Interviewer: The target is a DUF86 domain-containing protein from Caulobacterales, or possibly one domain of it. The site is a mostly helical surface mixing hydrophobic and charged residues.

Target sequence: MRCMPSDVPPTQKEMLAWLAIEDNAQLALSFVVGMTLEQFSGDRRTFYAVTRCLEIISEAARRLRGVQQDQHPHLEWRQIEDAGNVFRHVYQSVAESRVWMTVHQRIPEMLAAAQTALADTPPRTHQPK

Starting minibinder: QVTKEDAQRVKDALRELQKESGMPDEMIESFTEFLIKKGNPIAVNYFVESVKEETEELRAKKQ

How are variants judged?

Designer: Each is made from, and compared with, the baseline, the best design so far. All structures and binding effects here are computed, not measured.

Interviewer: The binder's K38, in helix 2, hydrogen-bonds to target S41 and rests against S93. What does K38H do?

Designer: Predicted binding is reduced, and the variant cannot be placed reliably. Histidine may lack the reach for that hydrogen bond.

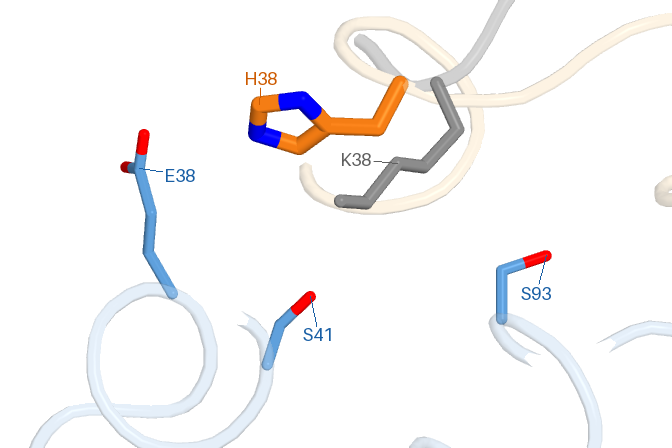
K38H overlaid on the baseline pose near target E38, S41 and S93, with the old side chain gray, the new orange and target residues blue. The close-ups each come from a single predicted structure, whose polar contacts are dashed; the text counts only contacts that most of the models share.

Interviewer: In binder helix 1, L17 grazes target M101. What about L17V?

Designer: Predicted binding is essentially unchanged, so L17 stays. Valine makes no lasting target contact, suggesting that this marginal touch contributes little.

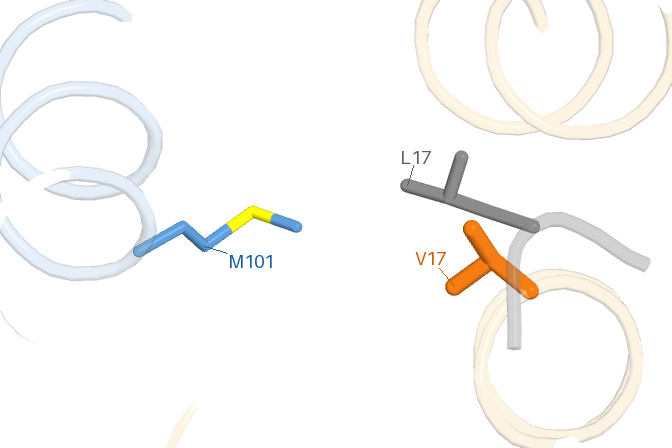
L17V beside target M101.

Interviewer: Binder L14 also brushes target M101. And L14I?

Designer: It is expected to be a weaker binder, and its placement is uncertain. So faint a contact doesn't explain the loss.

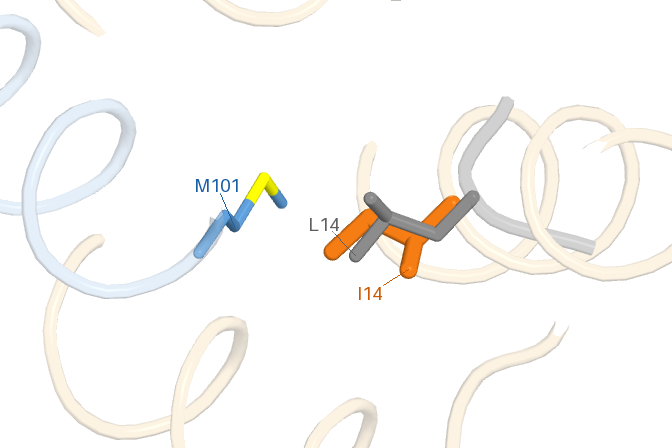
L14I beside target M101.

Interviewer: Take S30E+Y46V. In helix 2, S30 hardly reaches target L37. In helix 3, Y46 hydrogen-bonds to the target's H89 and R88 backbone, and lies against H89, Y91 and V94.

Designer: Predicted binding is greatly improved, and this becomes the baseline. E30 rests on target L37 and hydrogen-bonds to its backbone. V46 gives up the tyrosine's hydrogen bonds but still meets target Y91 and V94, while binder E57 gains a hydrogen bond to target Q79. Glutamate may anchor helix 2, and valine may fit the hydrophobic patch more easily, but their contributions can't be separated.

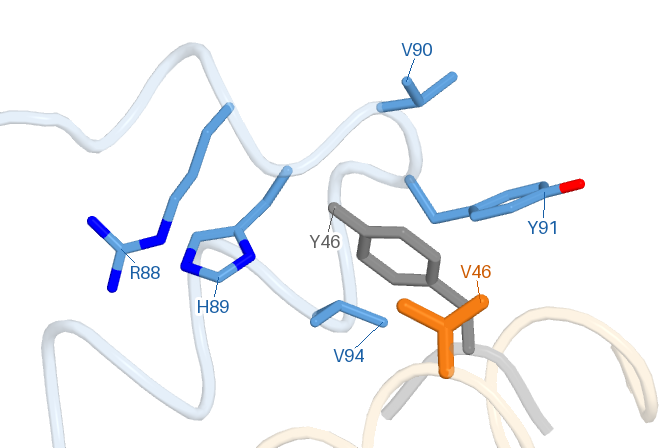
Y46V with target R88, H89, V90, Y91 and V94.

Interviewer: S50, in binder helix 3, lightly touches target R98. How does S50A fare?

Designer: It is predicted to destabilize the complex severely, with no dependable binding geometry. The hydroxyl may matter, though the contacts don't show why.

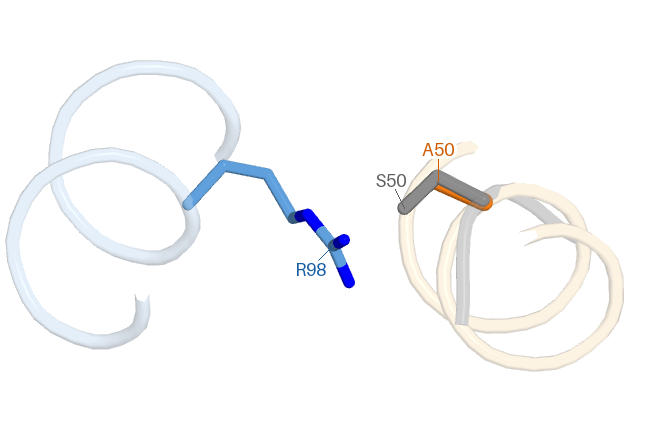
S50A overlaid on the baseline pose near target R98.

Interviewer: E30F+L35V replaces the glutamate bonded to target L37 and a helix 2 leucine that skims target S93 and S97. What happens?

Designer: The variant is far inferior by the score and has no convincing pose. Phenylalanine cannot make the backbone hydrogen bond, a plausible cost, but either substitution could be responsible.

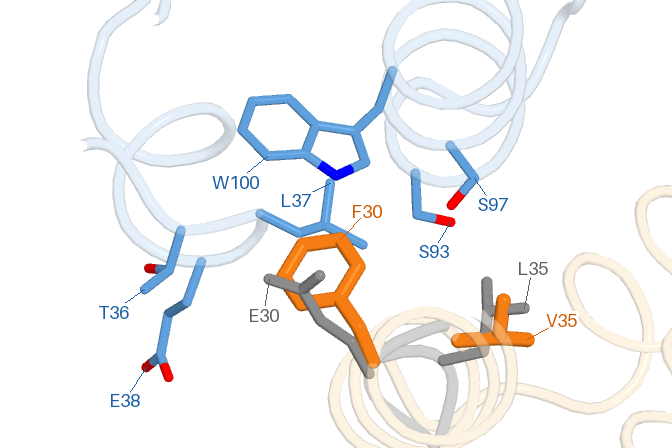
E30F+L35V overlaid on the baseline pose near target L37, S93 and S97.

Interviewer: Binder M27, in helix 2, leans on target H104, and the binder's loop residue N40 grazes target Y91. What of M27I+N40Y?

Designer: Predicted binding is sharply reduced, leaving the arrangement uncertain. Branched isoleucine or bulky tyrosine might fit poorly; the pair doesn't tell us which.

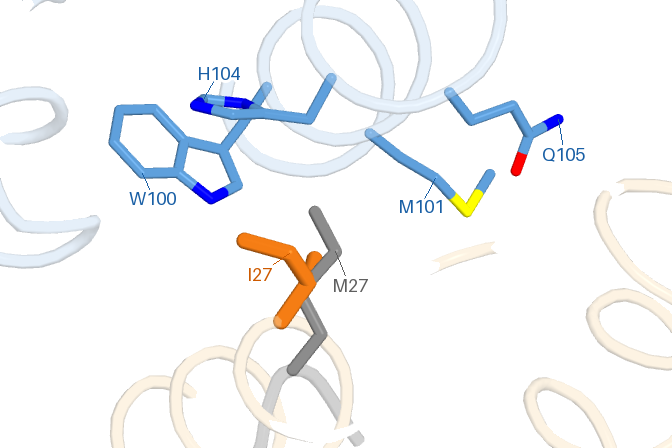
M27I with target W100, M101, H104 and Q105.

Interviewer: In binder helix 3, K61 forms a salt bridge with target E76 and hydrogen-bonds to the backbone of P73 and L75. And K61L?

Designer: A much weaker binder is expected. No reliable pose emerges, probably because leucine offers neither the charge nor the hydrogen-bond donor that suits this target loop.

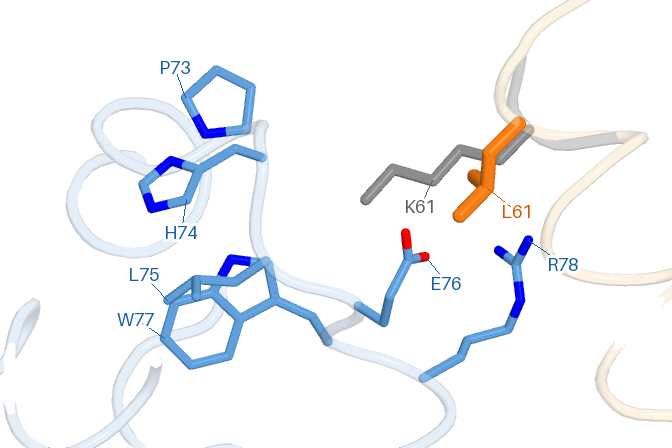
K61L overlaid on the baseline pose near target P73, L75 and E76.

Interviewer: F34W enlarges a helix 2 ring that sits against target L37, S41, S93 and E96. What follows?

Designer: It is predicted to destabilize the complex greatly, and its contacts can't be assigned confidently. Tryptophan may be too large for the space between those residues.

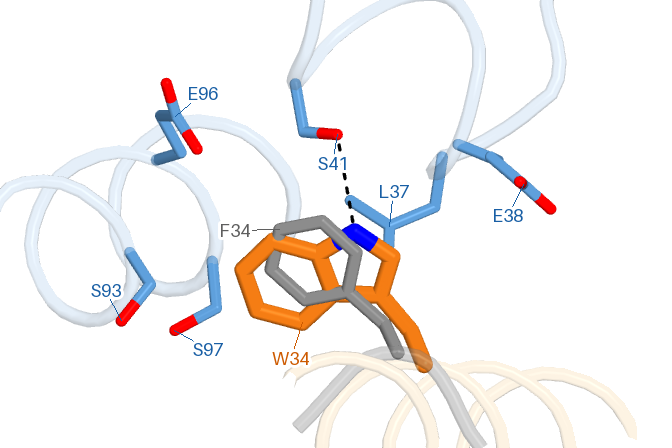
F34W among target L37, S41, S93 and E96.

Interviewer: L58, in binder helix 3, contacts target E76. How about L58Y?

Designer: That is inferior by the score. Tyrosine keeps the contact, reaches target Q79 and hydrogen-bonds to R106, so the contacts don't account for the decline.

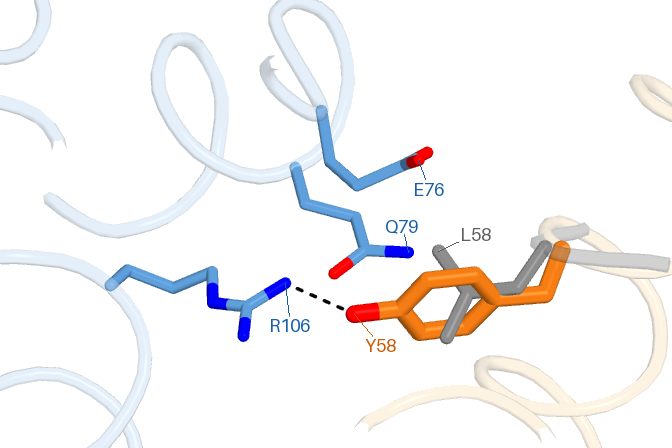
L58Y with target E76, Q79 and R106.

Interviewer: S21, in binder helix 1, just reaches target Q105 and R106. What does S21R do?

Designer: Predicted binding is reduced. Arginine lies against target M101, Q105 and R106, but brings its positive charge close to that of R106. Repulsion probably outweighs the added packing.

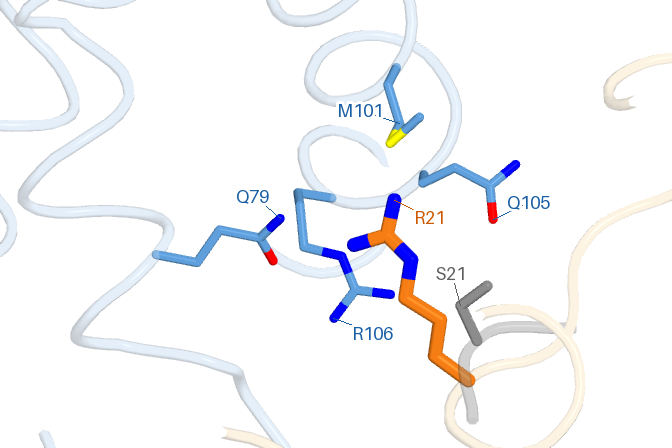
S21R with target Q79, M101, Q105 and R106.

Interviewer: F31, in binder helix 2, nestles against target L37, S97, W100 and M101. And F31M?

Designer: It is predicted to stabilize the complex and joins the baseline. Methionine keeps the same partners, while binder M27 gains contact with target W100 and M101, and binder L35 with target S93. Binder M23 loses target M101, and binder E57 loses its hydrogen bond to target Q79. A flexible side chain may let helix 2 settle more snugly.

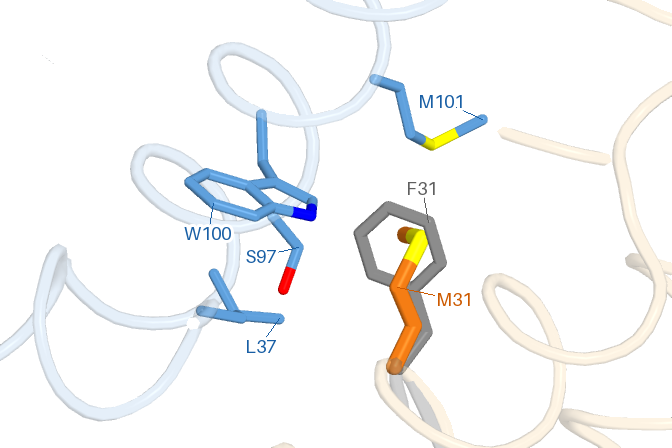
F31M with target L37, S97, W100 and M101.

Interviewer: Binder E30 still touches target L37 and bonds to its backbone. What about E30I alone?

Designer: Predicted binding is greatly reduced. Isoleucine touches L37 without the hydrogen bond. Binder M27 and M31 lose target W100, and M27 also loses target M101, which binder L14 now contacts. The bond likely helps position the helix in a way packing alone cannot.

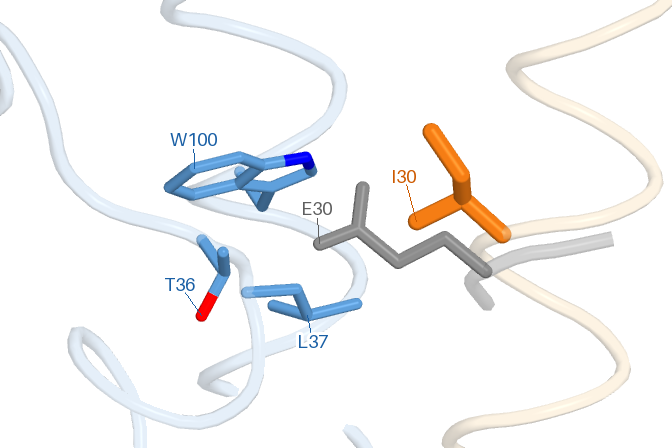
E30I with target T36, L37 and W100.

Interviewer: E30Q+K37L changes that same glutamate and a helix 2 lysine salt-bridged to target E38. How does it compare?

Designer: It is expected to be a weaker binder. Q30 only brushes target L37, and the new leucine finds no steady partner. Binder M27, M31 and F34 lose target H104, W100 and E38, respectively. Losing either polar link could loosen the helix.

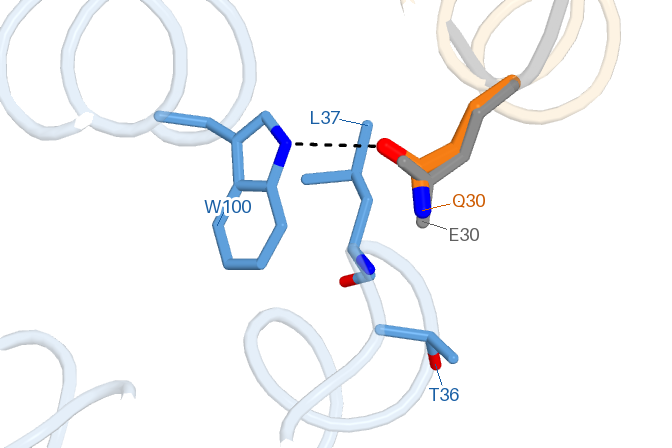
E30Q with target T36, L37 and W100.

Interviewer: Binder M27 lies across target W100, M101, H104 and Q105, while binder K61 pairs with target E76. What does M27Y+K61L give?

Designer: A variant far inferior by the score, with no trustworthy placement. K61L was very costly alone in an earlier baseline, so this says little about the tyrosine.

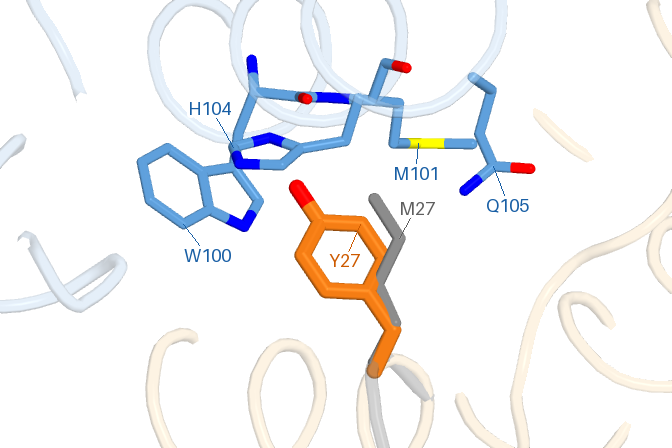
M27Y overlaid on the baseline pose near target W100, M101, H104 and Q105.

Interviewer: And M27E, starting from those same methionine contacts?

Designer: It is predicted to destabilize the complex strongly, and no clear pose emerges. Burying a charge against target W100 and M101 is probably unfavorable.

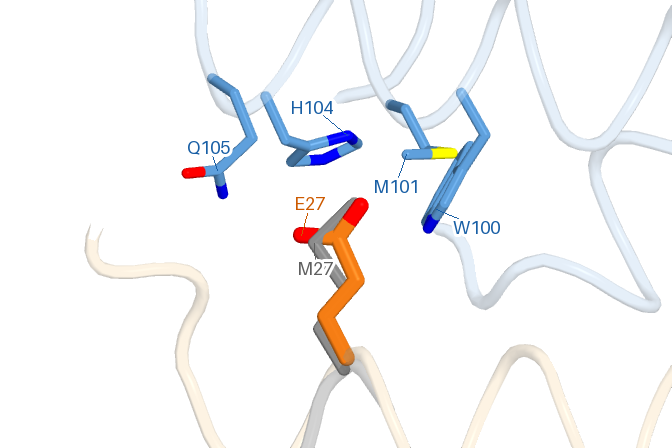
M27E overlaid on the baseline pose near target W100, M101, H104 and Q105.

Interviewer: Which design ranks highest overall?

Designer: The one carrying S30E+F31M+Y46V. Its predicted binding is greatly improved over the start, and its interface is modelled with confidence.

Final sequence: QVTKEDAQRVKDALRELQKESGMPDEMIEEMTEFLIKKGNPIAVNVFVESVKEETEELRAKKQ

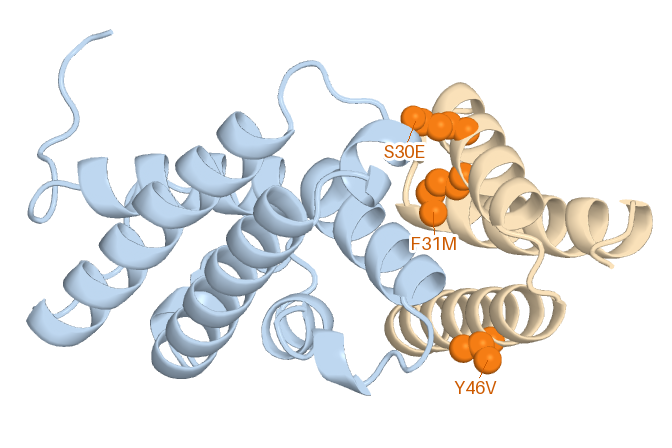
The final complex, with the target pale blue, the binder pale orange and the side chains changed by S30E+F31M+Y46V as orange spheres.

Interviewer: So what does this target want from a binder?

Designer: The predictions favor a hydrophobic center of modest bulk: flexible M27 and M31 against target W100 and M101, and F34 between target L37 and S93. Compact V46 meets target Y91 and V94, though it is never assessed alone. Binder I42, A43 and F47 extend that surface but are not varied.

Around the center, they favor polar anchors: E30 at the target's L37 backbone, K38 at target S41, K61 at target E76, and possibly K37 at target E38. Binder E54 and E57, also unvaried, pair with target arginines. Binder L14 and S50 are best kept despite their faint contacts.

The predictions argue against removing those anchors, putting larger aromatics at binder positions 34 or 58, or placing a negative charge at 27 or a positive one at 21, beside target R106.